A nanobody against a thioesterase domain-containing protein from Paracoccaceae

A lysine on a β-strand, its positive charge lying beside two isoleucines, marked this site on a thioesterase domain-containing protein from Paracoccaceae. Around it were neighbouring strands, loops and an acidic helix. The binder was a 113-residue nanobody. All structures and outcomes here were computed, so each gain or loss in binding is a prediction and not a measurement.

Target: MTDFGLPEIQDLKDQVCADWINRLDLKIILAEKTRAKFLWTATAELLRNVHDGEKIVSGQATMAVADTASFMTICGLNGRLRHCVTVDLSTNFMRPLFDGVIELEVTAIAAGRKTVTTRSDFKMQGSDKLAATATGVFMYLD

Starting nanobody: QVQLQESGGGLVQAGGSLRLSCAASGNPKYLDLVGWYRQAPGKEREFVAAIFRSGSAYYADSVKGRFTISRDNAKNTVYLQMNSLKPEDTAVYYCASDNLRYWGQGTQVTVSS

Predicted structure:
Amino acid sequence: MTDFGLPEIQDLKDQVCADWINRLDLKIILAEKTRAKFLWTATAELLRNVHDGEKIVSGQATMAVADTASFMTICGLNGRLRHCVTVDLSTNFMRPLFDGVIELEVTAIAAGRKTVTTRSDFKMQGSDKLAATATGVFMYLD
Amino acid sequence: QVQLQESGGGLVQAGGSLRLSCAASGNPKYLDLVGWYRQAPGKEREFVAAIFRSGSAYYADSVKGRFTISRDNAKNTVYLQMNSLKPEDTAVYYCASDNLRYWGQGTQVTVSS
Repeated sequence: MTDFGLPEIQDLKDQVCADWINRLDLKIILAEKTRAKFLWTATAELLRNVHDGEKIVSGQATMAVADTASFMTICGLNGRLRHCVTVDLSTNFMRPLFDGVIELEVTAIAAGRKTVTTRSDFKMQGSDKLAATATGVFMYLD
Repeated sequence: QVQLQESGGGLVQAGGSLRLSCAASGNPKYLDLVGWYRQAPGKEREFVAAIFRSGSAYYADSVKGRFTISRDNAKNTVYLQMNSLKPEDTAVYYCASDNLRYWGQGTQVTVSS
């Protein structure tokens, strides 16, 4: 079996995910045993209007990124493509995210034979304040 | 296919500066995000900095304010300007494509105290 490292994890988006997910411009930059870091470039198409002409990244896009990055992290943990389905994804939006580059860290906080629980933490580049966090539960299909 | 070639490493005294270059060629699909990583003996390879074709840049916390990543898209070259170097920055520095399948050979940076 070929090594399953950062290149293989990044390729999962092209191989498995829906076409619209591939447009989310999500790049893995670090994979450890139970933790991965990503850079997400949020483009103008992902913004929604709020008051006073201000635009922020939609919650739907944020949740889609959390789900996708969790899948990629789970496959990294397993050292191979391992299909799973989302059982639960709960997201707290504490501060707005803006267009530009968003730092995302995903941790597998519990990993069992059938399920994995992840935590996804989002913050804007240059900020040390958490903007959103998601907890996901995923079930393996094999 | 992508090829990456680092240059600019060497020996420098603490507090000094070095500029690394990564000359890139090949499929532009894999060159949108180019990153610098480093590995000290006996340690895991760690992220240093990355830059998108757009010019948006990212830095590990340990190098923020000291290192600057830049790129010249016309030359397909990515640069890492390293200032205020510390002995802890001693490592082999690698550049990598955004699909992380293509890596340069590495260039040694040694910072003496």

Numbering runs sequentially along each chain, not by an antibody scheme. At the start, the binder's Leu33 (CDR1) and Asp98 (CDR3) met the target's Lys27. CDR2 lay across the target's Leu39 and Val101, the rest of CDR3 reached the helix, and framework Tyr37 and Phe47 rested on the target's Ile29. Each trial was made on the current lead, initially this design.

1. Y58W/N99S gave a far poorer predicted binder. Tyr58 in CDR2 had packed against the target's Leu39, Glu103 and Gln125, while Asn99 in CDR3 only grazed the helix. The variant could not be placed reliably. The larger indole may have fitted badly, but the two changes were not separated.

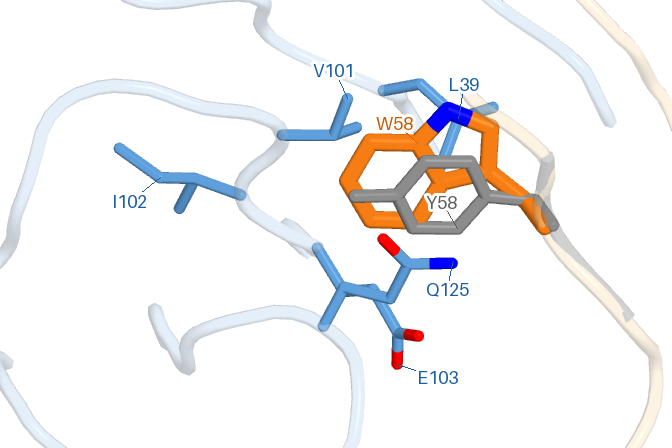
Y58W laid onto the earlier pose near the target's Leu39, Glu103 and Gln125, with the old side chain gray, the new one orange and target residues blue. In every panel, a dashed line is a polar contact in that particular model; the description keeps to bonds found in a majority of the models.

2. F52E/Y58D was also a much poorer predicted binder. Two CDR2 rings that together covered the target's Leu39 became carboxylates, and no dependable pose emerged. Charge probably suited that greasy surface badly, and Asp58 may also have been repelled by the target's Glu103.

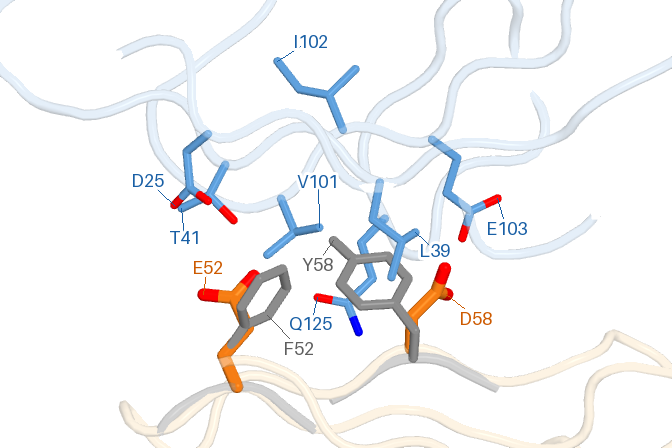
F52E/Y58D laid onto the earlier pose, with the target's Leu39, Val101 and Glu103.

3. With D98W, the nanobody became a far poorer predicted binder. Asp98 had formed a salt bridge with the target's Lys27, whereas the tryptophan variant had no convincing placement. The change likely cost the lysine its only paired negative charge while adding considerable bulk.

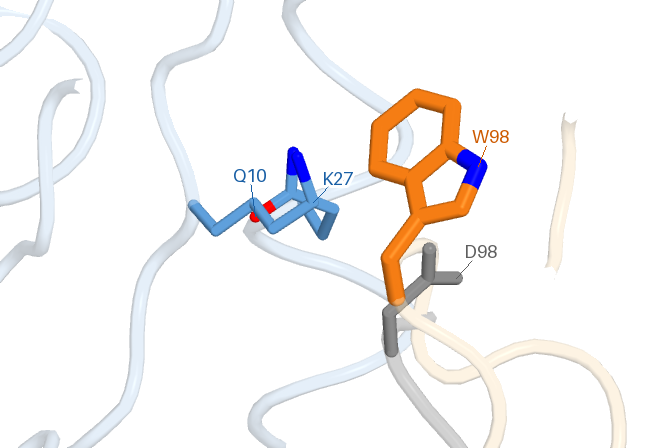
D98W beside the target's Gln10 and Lys27.

4. L100K made a much poorer predicted binder. Leu100 in CDR3 had nestled against the target's Leu6, Pro7 and Ile28, where helix meets strand. The lysine variant's pose was uncertain, plausibly because an ammonium group is costly to bury among nonpolar side chains.

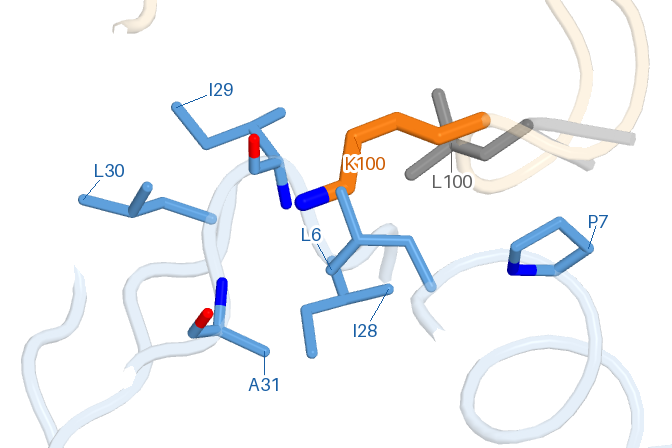
L100K laid onto the earlier pose, near the target's Leu6, Pro7 and Ile28.

5. S56I/D98K came out a far poorer predicted binder, with no trustworthy pose. Ser56 in CDR2 had no lasting contact to lose, but the change at 98 replaced the partner of the target's Lys27 with a like charge. That made repulsion the likelier cause, though it was not isolated.

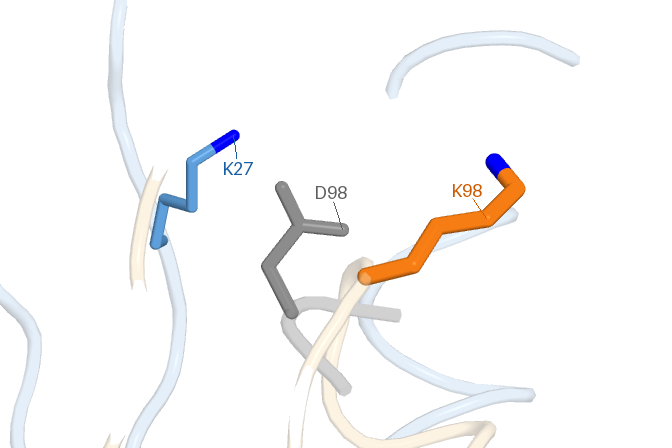
D98K and the target's Lys27.

6. A57Y/Y58W yielded a poorer predicted binder. Ala57 in CDR2 had made a backbone hydrogen bond to the target's Gln125, next to the packing of Tyr58, and the variant's placement was again uncertain. Tryptophan at 58 had now appeared in two losses, but never alone.

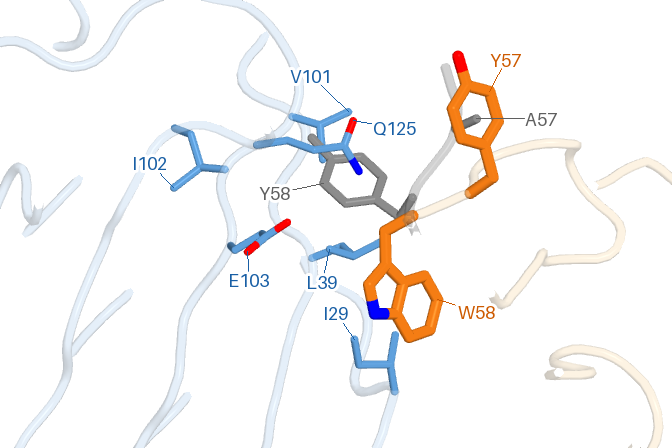
A57Y/Y58W near the target's Leu39, Glu103 and Gln125.

7. R101D produced a far poorer predicted binder. Arg101 in CDR3 had formed a salt bridge with the target's Asp11, and with the charge reversed no reliable complex was found. An aspartate would be expected to repel this acidic helix.

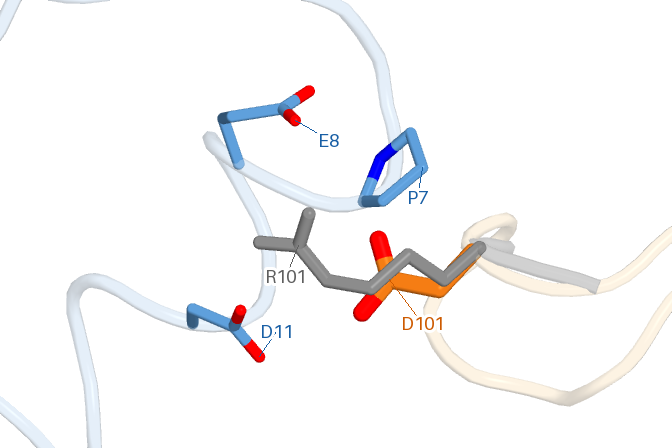
R101D laid onto the earlier pose, facing the target's Pro7, Glu8 and Asp11.

8. S56Y gave a better predicted binder and became the current lead. Where the serine had made no consistent contact, the tyrosine lay against the target's Gly100 and Val101. The ring may have helped by extending the surface that CDR2 covered.

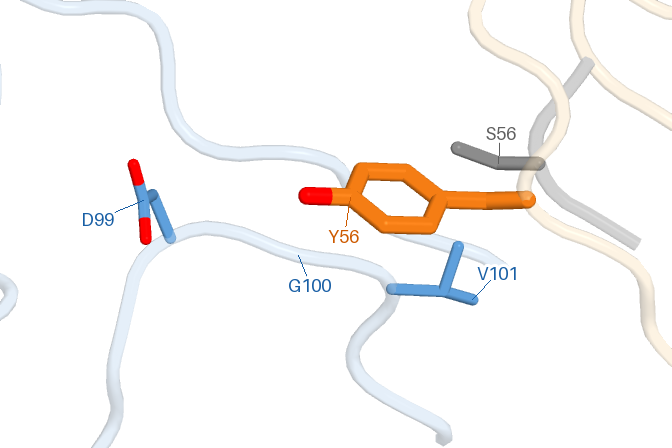
S56Y by the target's Asp99, Gly100 and Val101.

9. D98M, made on this new lead, was a far poorer predicted binder. Asp98 had by now been packing against the target's Lys27 without a salt bridge, and the methionine variant could not be positioned with confidence. Even so, the lysine may still have needed a negative charge close by.

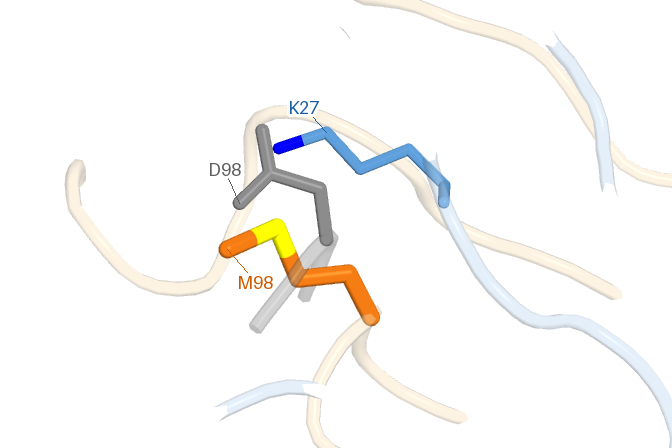
D98M next to the target's Lys27.

10. Y58L/R101K left a much poorer predicted binder, with an unsettled pose. Tyr58 had packed on the target's Ile29, Leu39 and Glu103, while Arg101 touched Pro7 and bridged Glu8 and Asp11. Leucine lacks the ring and hydroxyl, and lysine spans two carboxylates less readily than arginine, so either change could have been responsible.

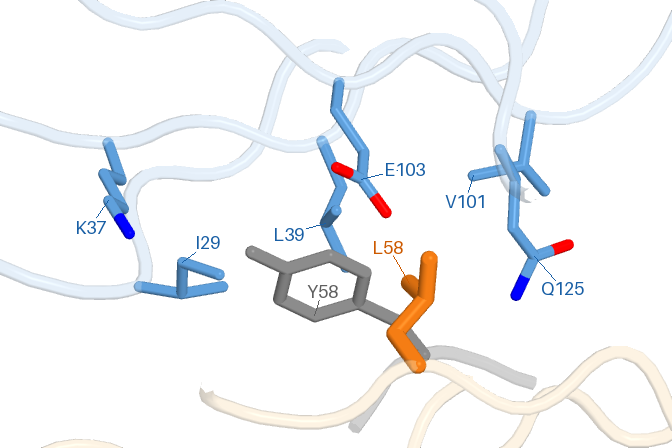
Y58L among the target's Ile29, Lys37, Leu39 and Glu103.

11. R101F was likewise a far poorer predicted binder, and its placement was unreliable. A phenyl ring might cover the target's Pro7, but it could not replace the arginine's salt bridges to Glu8 and Asp11. Together with R101D, this suggested that the helix called for positive charge.

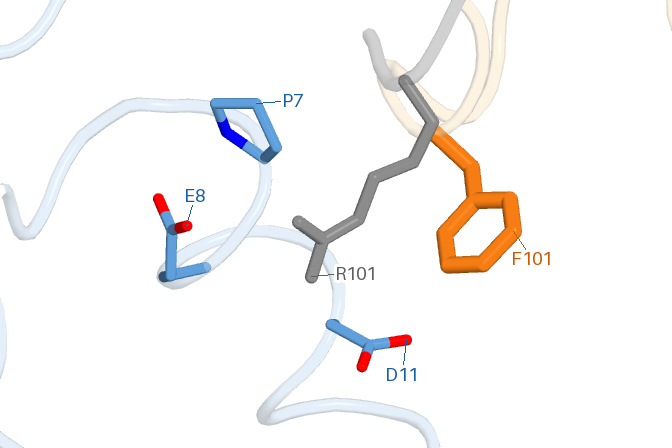
R101F with the target's Pro7, Glu8 and Asp11.

12. Y56D made a better predicted binder and was carried forward. The packing on the target's Gly100 and Val101 disappeared, and the aspartate found no stable partner. Elsewhere, the binder's Tyr58 gained a hydrogen bond to the target's Glu103, and the binder's Asp32 took over from Asp98 in packing on Lys27. Leu100 slipped off the target's Leu6 and Pro7, and framework Glu44 drew near the target's Glu32. These contacts did not explain the gain, but a ring at 56 was evidently not required.

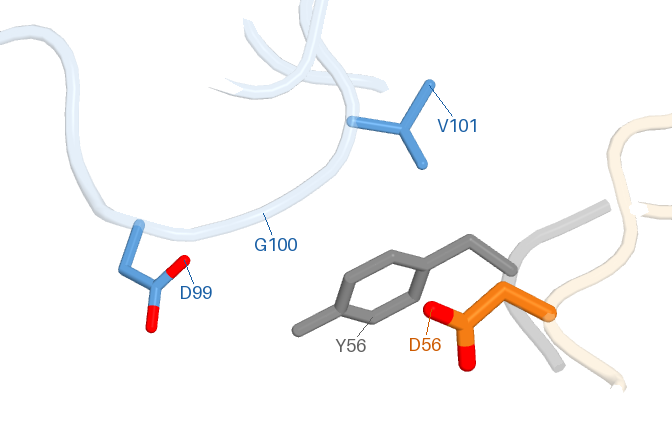
Y56D by the target's Asp99, Gly100 and Val101.

13. F52W resulted in a poorer predicted binder. Phe52 had packed on the target's Lys27 and Leu39, while the tryptophan covered Leu39, Thr41 and Val101 in a shifted pose. Asp98 regained its salt bridge to Lys27, and Leu100 returned to Leu6 and Pro7. However, the binder's Asp32 lost its packing and salt bridge with Lys27, and Tyr37 lost its hydrogen bond to the backbone of the target's Ile29. The bigger ring apparently forced an unfavorable trade.

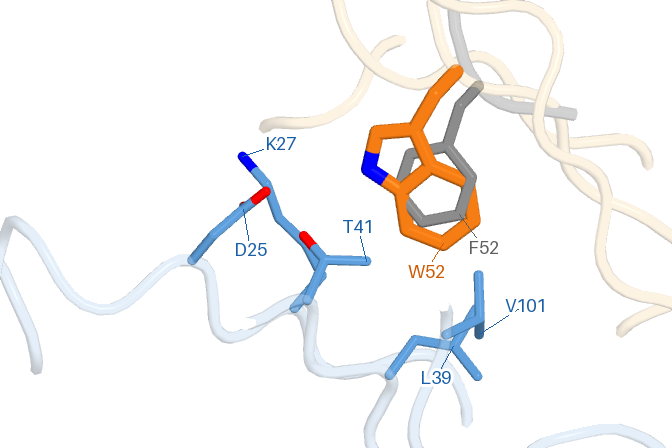
F52W near the target's Lys27, Leu39, Thr41 and Val101.

14. L33D/D98M proved a far better predicted binder and became the current lead. Leu33 had packed on the target's Lys27, and Asp98 no longer held a regular contact. Now Asp33 formed a salt bridge with the lysine, despite lying near the target's Asp25, and Met98 packed against it. As the pose shifted, the binder's Asp32 left both Lys27 and Asp25, while Phe52, Asp56 and Leu100 gained the target's Thr41, Val101 and Leu6, respectively. In effect, the acid and the greasy side chain had swapped places. D98M alone had fared badly on an earlier lead, so it probably depended on the new acid, though L33D was never tried alone.

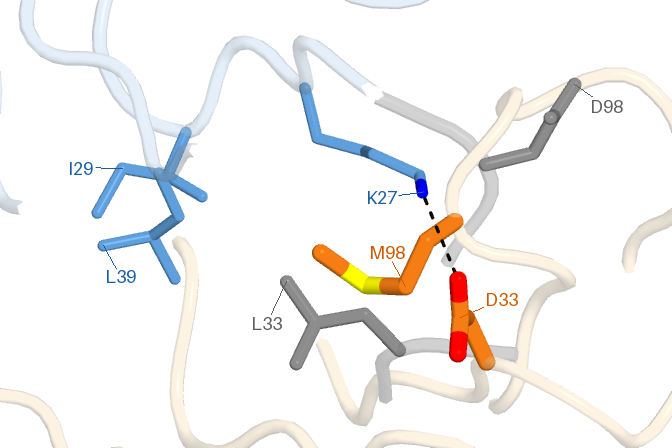
L33D/D98M with the target's Lys27, Ile29 and Leu39.

15. M98A gave a much poorer predicted binder. Packing on the target's Lys27 was replaced by a backbone hydrogen bond, and the binder's Asp33 lost its salt bridge. In this arrangement, the methionine seemed both to cover the lysine's aliphatic stem and to hold its tip toward the aspartate.

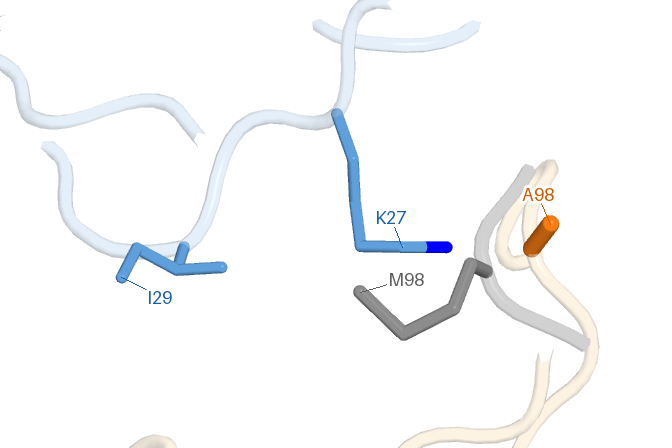
M98A beside the target's Lys27 and Ile29.

16. F52W/A57E turned out a far poorer predicted binder. Trp52 touched the target's Leu39, Thr41 and Val101 just as Phe52 had, and Glu57 kept the backbone hydrogen bond to Gln125. The contacts therefore offered no explanation. F52W had already been unfavorable alone, but the share due to A57E remained unknown.

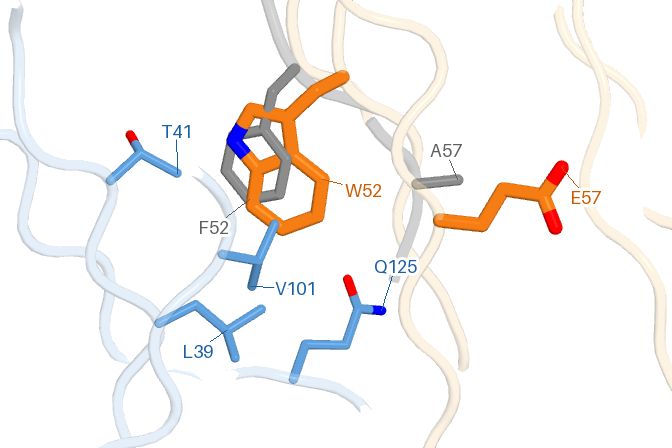
F52W/A57E with the target's Leu39, Thr41, Val101 and Gln125.

The best design overall came from trial 14 and carried L33D/S56D/D98M relative to the start. It was a far better predicted binder than the starting nanobody, with a confidently modelled interface.

Final nanobody: QVQLQESGGGLVQAGGSLRLSCAASGNPKYLDDVGWYRQAPGKEREFVAAIFRSGDAYYADSVKGRFTISRDNAKNTVYLQMNSLKPEDTAVYYCASMNLRYWGQGTQVTVSS

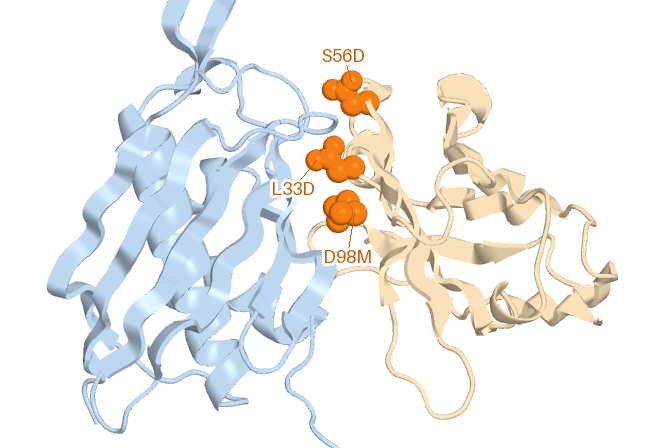
The whole final complex, with the target pale blue, the binder pale orange and the side chains that differ from the start as orange spheres.

The predictions favored giving the target's Lys27 both an acidic partner and a flexible nonpolar neighbour, best supplied by the binder's Asp33 and Met98. On the helix, they favored Leu100 against the target's Leu6, Pro7 and Gln10, and Arg101 paired with its acids, Asp11 and Asp14 in the final model. Across the strands, they favored keeping Phe52 on the target's Leu39, Thr41 and Val101, and Tyr58 on Leu39, Glu103 and Gln125, with a hydrogen bond to Lys37. Position 56 was more permissive, with aspartate preferred to tyrosine and both to serine. Phe47 on the target's Ile29, Arg53 paired with Asp25, and the Ala57 backbone bonded to Gln125 completed the interface, although none was tested alone.

The predictions disfavored removing the acid at 98 without supplying another, shortening Met98 to alanine, putting lysine at 100, losing the positive charge at 101 and enlarging Phe52 to tryptophan. Every replacement of Tyr58 also fared worse, though always alongside a second change.